# Side-chain swaps in a nanobody against proteasome chaperone 4

The target was proteasome chaperone 4 from Nakaseomyces. The site was a mostly helical surface, with hydrophobic side chains bordered by charged ones and a short loop alongside.

Target sequence: MSQIVVDGLLVRVDCDVEDGVKSPISLNLCLSGDEELKSSRLECYYYTIMGRKDDVLGIPLRDTSSDWIRDLARLCATMITKKYNKPCYVTISTVGENNFQASTIPLLAAVKEHVATLVN

Starting nanobody: QVQLQESGGGLVQAGGSLRLSCAASGGTFDIAYMAWFRQAPGKAREFAAGILVRNGFTDYEDSVKGRFTISRDNAKNTMYLQMNSLKPEDTAVYYCAAGTEDSLYDTDFESEDAYWGKGTQVTVSS

Predicted complex (target, then binder):
């Protein structure tokens, strides 16, 4: 498990990769601010697969009222499926509040680097 | 093919303000992000500010946070960079960049998969 900090938002990153050509990659993000002792709550769950001609097909399995969290989940899942040609499940959970927002591009870059350390 | 045209550069005194514009034309429906990069003399080109088209969320490099504001006019396909409290260190050629979501996922943000303007000079005098 890895930790990323962007704009004061703490993001705990957990990624599971199984052996196998089309085995899925599971990415789990937990967003927290200043609340350490509360339980996490699942906010968003997104699934992607590779389609034809590098087209990535995605579906929200659990939606959220947060536009930022929804788009973060979509972008992470799409990025991983496109890069590794594997199905991807992304969960985003929050601790305390669910109205988090931070700089998206640095966060995507950090997630990309973390997943790259795990996929050969 | 997307074309980007910057405007609004010039010479300004330290502490002053300047507003850059970047108009996008030609095949713009696939654009997922737009950004400003800058290149100071003798330095590598660096990210300054960006905006995601779909949701309007913005990103800023630390040295410009609180001083620069990026915005976009969806109807005009035009991005703006409002630069306040300018410092001599902000002197650079400012480039408008745009790309699809694929450009966000590449390891090399400066790849030929992104579209670039020709740049506009911003000079901040002491």
């Amino acid at each position: 498990m890895s930790q990323i900090v962007v704009d004061g938002l703490l993001v705990r990153v957990d990624c599971d990769v199984e052996d196998g050509v089309k085995s899925p990659i599971s990415l789990n993000l937990c967003l927290s601010g200043d609340e350490e002792l509360k339980s996490s709550r699942l906010e968003c769950y997104y699934y992607t697969i590779m389609g034809r001609k590098d087209d990535v097909l995605g579906i929200p399995l659990r939606d959220t009222s947060s536009d930022w969290i929804r788009d973060l989940a979509r972008l992470c899942a799409t990025m991983i499926t496109k890069k590794y040609n594997k199905p991807c499940y992304v969960t985003i959970s929050t601790v305390g509040e669910n109205n988090f927002q931070a700089s998206t591009i640095p966060l995507l870059a950090a997630v990309k680097e973390h997943v790259a350390t795990l996929v050969n | 093919q997307v074309q980007l045209q910057e405007s609004g550069g010039g010479l300004v005194q330290a502490g002053g303000s300047l507003r850059l514009s970047c108009a996008a034309s030609g095949g713009t429906f696939d654009i997922a992000y737009m950004a400003w990069f800058r290149q100071a003399p003798g330095k590598a080109r660096e990210f300054a500010a960006g905006i995601l088209v779909r949701n309007g969320f913005t990103d800023y490099e630390d040295s410009v946070k609180g001083r620069f504001t990026i915005s976009r006019d969806n109807a005009k396909n035009t991005m703006y960079l409002q630069m306040n409290s300018l410092k001599p260190e902000d002197t650079a050629v400012y480039y408008c960049a745009a790309g699809t979501e694929d450009s966000l996922y590449d390891t090399d943000f400066e790849s030929e998969d992104a579209y670039w303007g020709k740049g506009t000079q911003v000079t901040v005098s002491s």

Every structure and binding verdict here came from computation, with no experiment behind it. Numbering runs sequentially along each chain, without an antibody scheme. The numbers overlap, so target residues are marked "target" and all others belong to the nanobody.

## Round 1: F57W and D59Y

In CDR2, F57 lay against target D67, W68 and Q101, while D59 touched target S103 and I105 and hydrogen-bonded to the backbone of target T104 and I105. Swapping in tryptophan and tyrosine was predicted to be strongly deleterious. No reliable binding pose emerged. The added bulk may not have fitted, though neither swap could be blamed individually.

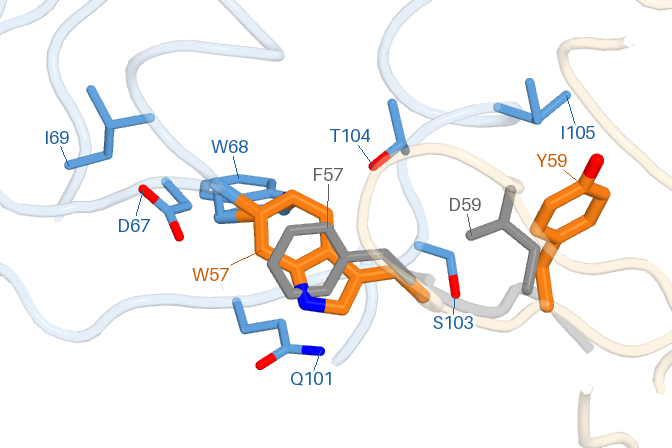
F57W and D59Y near target D67, W68, Q101 and S103 to I105, with old side chains gray, new ones orange and target residues blue. These views use one predicted model apiece and draw its polar contacts as dashes; the text counts only contacts that most of the models share.

## Round 2: E101Q and T107R

In CDR3, E101 formed a salt bridge with target R74 and touched target L75, while T107 only grazed target K112. With both swaps, the modelled interaction got much weaker. The nanobody could not be placed with confidence. Removing an acid and adding a base plausibly suited this positively charged stretch poorly, and the starting design stayed.

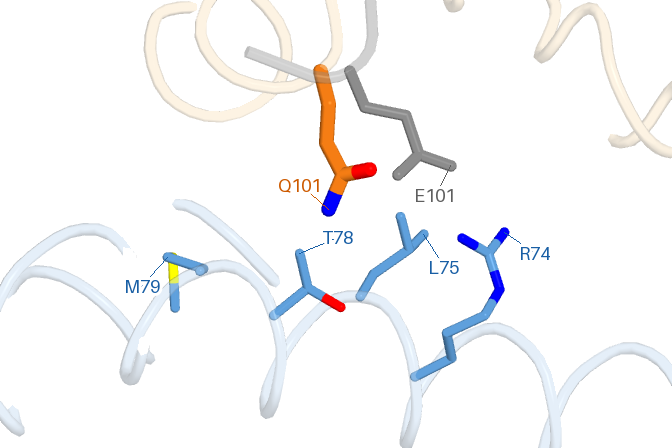
E101Q beside target R74, L75, T78 and M79.

## Round 3: Y105F and E110Y

Y105 in CDR3 rested on target L75, T78 and M79, its backbone hydrogen-bonded to target K112. E110, in the same loop, had no lasting contact. This variant was expected to be a stronger binder and became the best design so far.

F105 kept those contacts and added target L108, while Y110 met target I105. Elsewhere, R54 gained a salt bridge to target D71, and D59 traded its contacts with target T104 and I105 for a hydrogen bond to target S103. Dropping a hydroxyl probably suited the greasy patch around F105, but either swap could have supplied the gain.

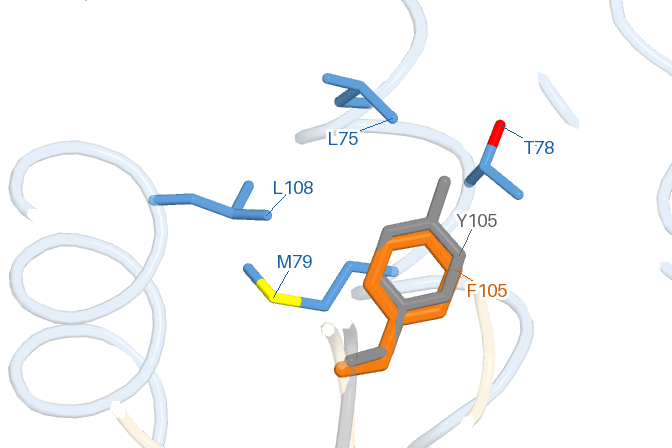
Y105F among target L75, T78, M79 and L108.

## Round 4: D102S and Y110F

D102 in CDR3 sat against target K82, and Y110 against target I105. The pair of swaps was predicted to be deleterious and was dropped. S102 only brushed the lysine, and F110 had no steady partner. Losing a negative charge beside target K82 could explain the result, as could losing the tyrosine contact.

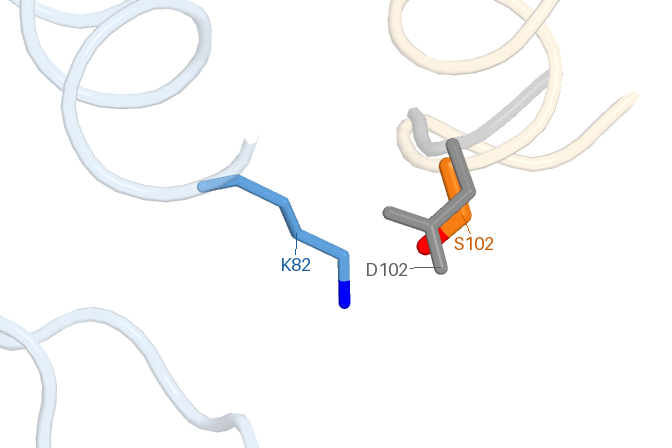
D102S next to target K82.

## Round 5: L52V

L52 in CDR2 leaned on target T104. Shortening it to valine made the modelled interaction much weaker. V52 scarcely reached target D71 and T104, and F105 lost its contact with target L108. Valine is one carbon smaller and branches closer to the backbone, so it probably could not fill the same space. Leucine stayed.

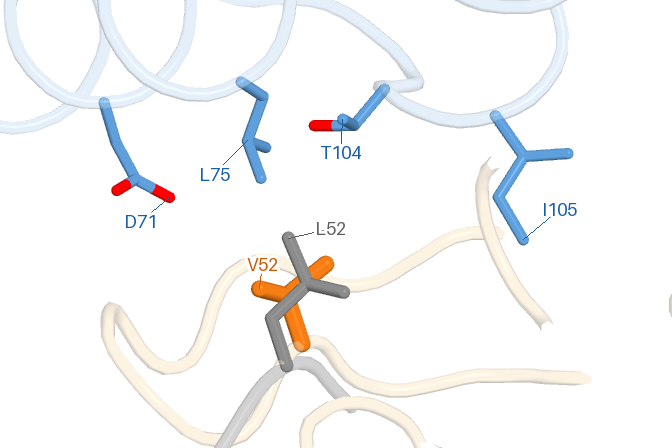
L52V with target D71, L75, T104 and I105.

## Round 6: R54S and Y110G

R54 in CDR2 formed a salt bridge with target D71 but also lay against the like-charged target R74. Y110 touched target I105. The double swap was expected to give a weaker binder and was not kept.

S54 hydrogen-bonded to target D71, and G110 made no regular contact. Any relief from charge repulsion was apparently outweighed by the lost salt bridge, the lost ring or glycine's extra flexibility.

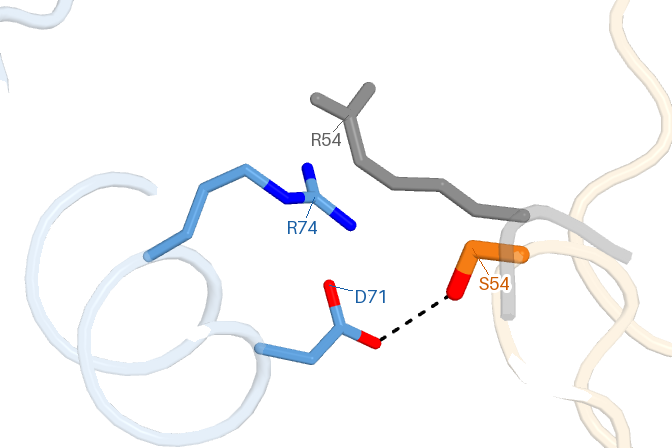
R54S beside target D71 and R74.

## Round 7: N55Y

N55 in CDR2 made a hydrogen bond to target D71. Tyrosine here was predicted to be beneficial, and it joined F105 and Y110 in the best design so far. Y55 lay against target D67 and D71, and L104 picked up target L108. The broad ring likely offered more through surface contact than the small amide had through its hydrogen bond.

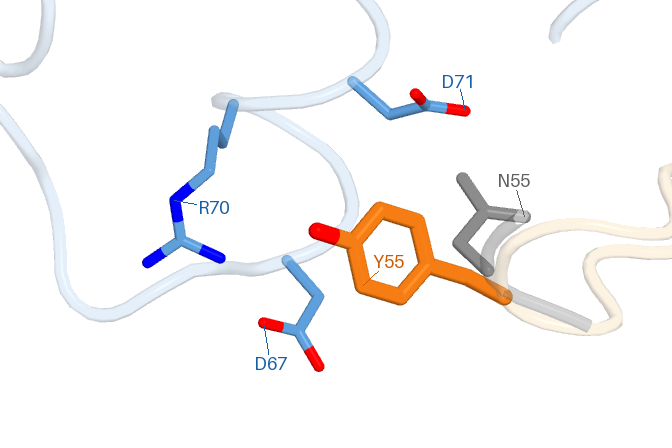
N55Y near target D67, R70 and D71.

## Round 8: F57H

F57 still contacted target D67, W68 and Q101. With histidine in its place, the modelled interaction got weaker, so phenylalanine remained.

H57 kept target W68 and hydrogen-bonded to target D71, but gave up the other two partners. Y55 shifted from target D67 toward target R74 and L75, and E101 lost its salt bridge. The smaller, more polar ring seemed to disturb its neighbors more than a new hydrogen bond could repay.

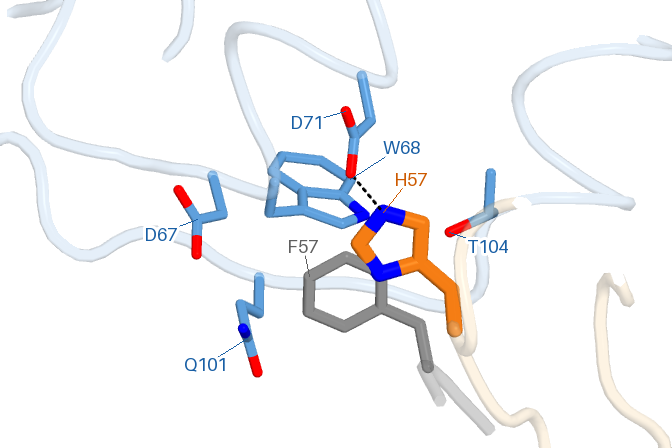
F57H with target D67, W68, D71, Q101 and T104.

## Round 9: L52W and F57H

By now L52 touched both target T104 and I105, while F57 lay on target D67, W68 and Q101. Replacing both was expected to yield a much weaker binder.

W52 kept leucine's partners and added target L75 and L108, and H57 hydrogen-bonded to the backbone of target W68. However, L104 and F105 both lost target L108. Tryptophan may have displaced useful CDR3 packing, although histidine had already been unfavorable alone. Neither swap was kept.

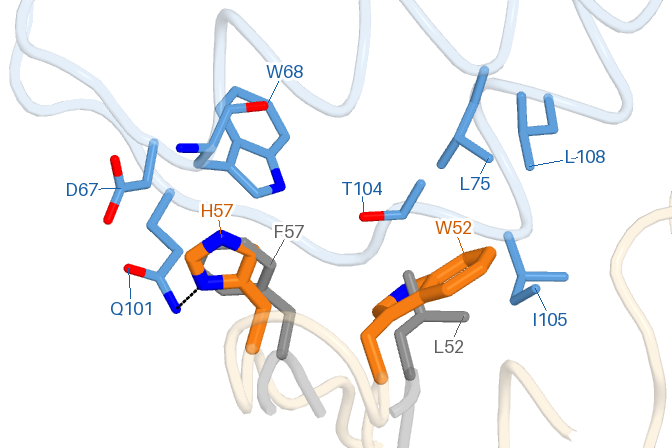
L52W and F57H amid target D67, W68, L75, T104, I105 and L108.

## Round 10: Y55E and E101D

Y55 covered target D67 and D71, and E101 paired with target R74. These swaps were predicted to be strongly deleterious and were discarded.

The pose shifted, leaving E55 on target L75, D101 without a steady contact and R54 near the like-charged target K82. The target's two aspartates probably repelled E55, and D101 may have been too short to hold the salt bridge.

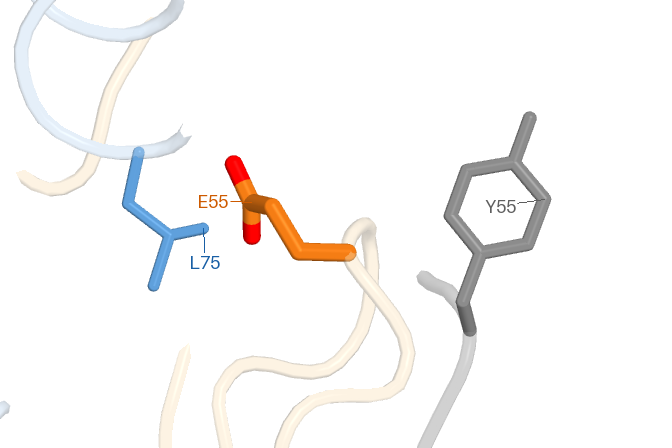
Y55E near target L75, with the old binder overlaid on the new pose.

## Round 11: R54D and D59S

R54 still bridged to target D71 while crowding target R74. D59 hydrogen-bonded to target S103 and touched target P106. The modelled interaction got stronger with these swaps, and both entered the best design so far.

D54 had no steady contact, so the salt bridge and the arginine repulsion were both gone. S59 sat against target S103 and I105 and restored the hydrogen bonds to the backbone of target T104 and I105. In the framework, F47 reached target I105 and the backbone of Y60 bonded to target S103, though D62 came near the like-charged target D7. A small, neutral serine plausibly let this face settle closer.

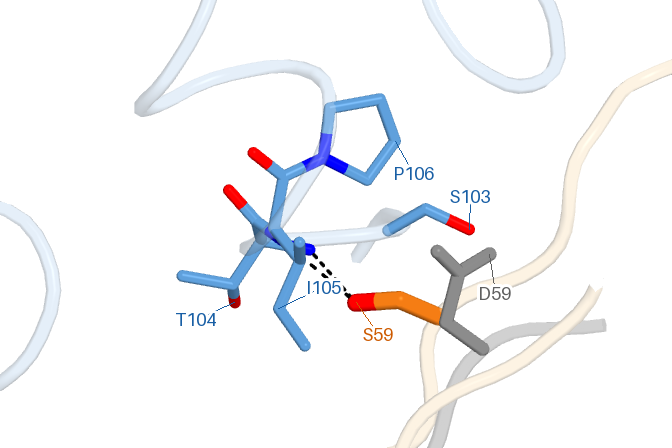
D59S beside target S103, T104, I105 and P106.

## Round 12: S59D

S59 held the backbone of target T104 and I105. Returning it to aspartate was predicted to be strongly deleterious, and no dependable pose was found.

This single swap showed that serine mattered in the current design, and it stayed. Aspartate had been tolerated earlier alongside R54, so its cost apparently depended on context. With D54 present, another acid may have made CDR2 too negative.

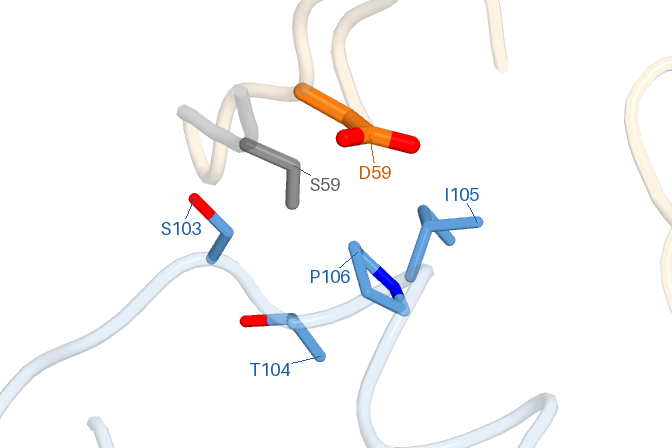
S59D with target S103 to P106.

## Round 13: L52W

L52 was in contact with target T104 and I105. With tryptophan as the only swap, the nanobody was expected to be a much weaker binder. It had no convincing placement on the target. Taken with the valine result, this suggested a space that fitted leucine closely, with little tolerance for a smaller or much larger side chain.

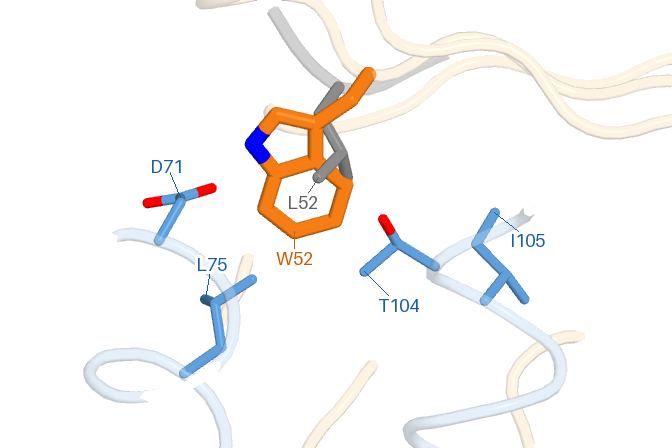
L52W near target D71, L75, T104 and I105.

## Round 14: L52W and D54S

The best design so far still had L52 on target T104 and I105, and D54 without a regular partner. Swapping both made the modelled interaction much weaker. The pose was again uncertain, so there were no contacts to interpret. Removing the charge at position 54 evidently did not compensate for tryptophan.

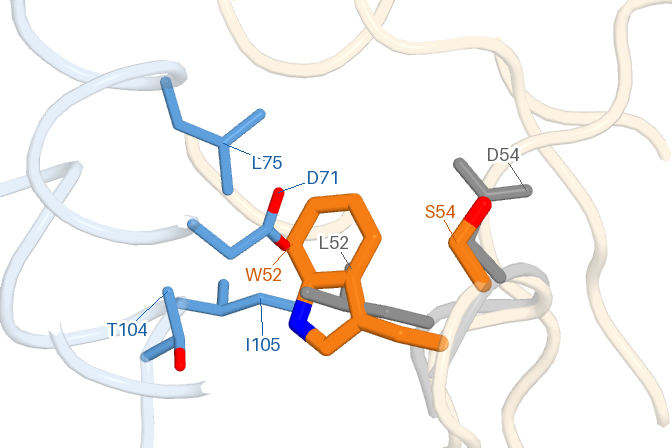
L52W and D54S with target D71, L75, T104 and I105.

## Round 15: F57H and S59D

F57 rested on target D67, W68 and Q101, and S59 bonded to the backbone of target T104 and I105. The combination was predicted to be strongly deleterious.

The nanobody moved, putting H57 on target L75 and T104 and leaving D59 touching only target I105. Y55 left its two aspartate partners for target R74, L75 and T78. Each swap had been unfavorable alone, and together they probably removed the contacts that kept CDR2 in register.

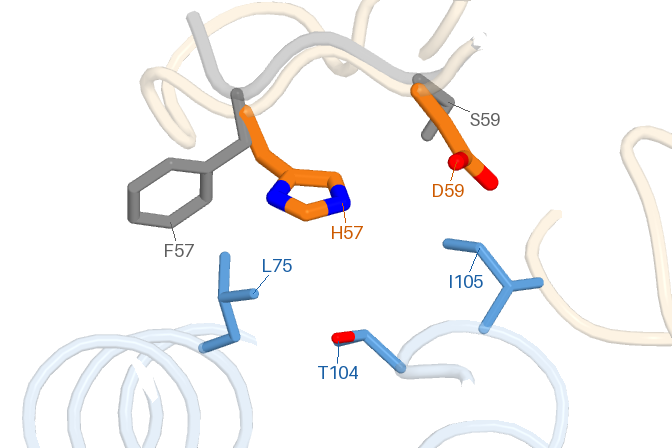
F57H and S59D near target L75, T104 and I105, with the old binder overlaid on the new pose.

## Round 16: L52W and F57H

This pair returned on the design carrying D54 and S59, where L52 touched target T104 and I105 and F57 touched target D67, W68 and Q101. The result was expected to be a much weaker binder. This time no trustworthy pose emerged, suggesting that the newer CDR2 accommodated these rings no better than the earlier one.

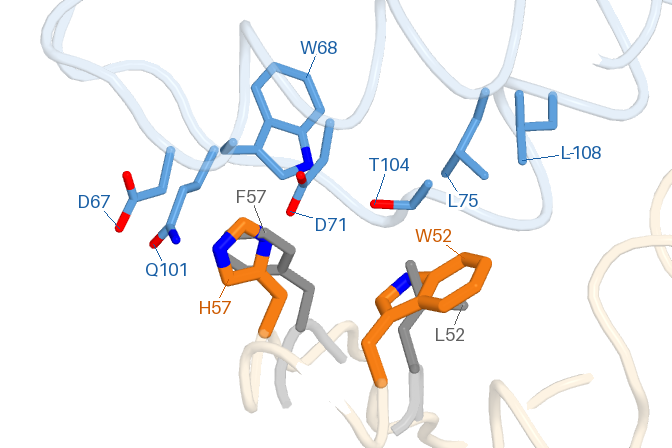
L52W and F57H among target D67, W68, D71, L75, Q101, T104 and L108.

## The final design

The best design overall came from round 11 and carried R54D, N55Y, D59S, Y105F and E110Y. It was expected to be a much stronger binder than the start, and its interface was predicted with confidence.

Final sequence: QVQLQESGGGLVQAGGSLRLSCAASGGTFDIAYMAWFRQAPGKAREFAAGILVDYGFTSYEDSVKGRFTISRDNAKNTMYLQMNSLKPEDTAVYYCAAGTEDSLFDTDFYSEDAYWGKGTQVTVSS

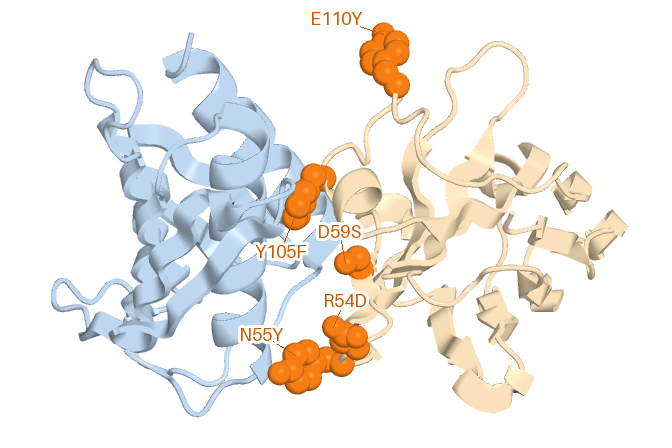
The whole final complex, with the target pale blue, the nanobody pale orange and side chains that differ from the start as orange spheres.

## What this target wants from a binder

In CDR2, the predictions favored leucine at 52 against target T104 and I105, tyrosine at 55 over target D67 and D71, and phenylalanine at 57 beside target W68. At 59 they favored a small, neutral serine bonding to the target backbone, at least alongside D54.

In CDR3, the favored design placed hydrophobic L104 and F105 on the patch formed by target L75, T78, M79, I105 and L108. Salt bridges bordered it, joining E101, D102 and D108 to target R74, K82 and K112, respectively. The framework added F47 on target I105 and P106, and K65 paired with target D7. The individual benefits of D54, F105 and Y110 were never established, and neither D54 nor Y110 held a steady contact in the final model.

The predictions argued against valine or tryptophan at 52, histidine at 57, and aspartates at both 54 and 59. On the less direct evidence of paired swaps, they also discouraged extra bulk at 57 and 59, an acid at 55, and shortening or neutralizing the CDR3 acids facing target R74 and K82.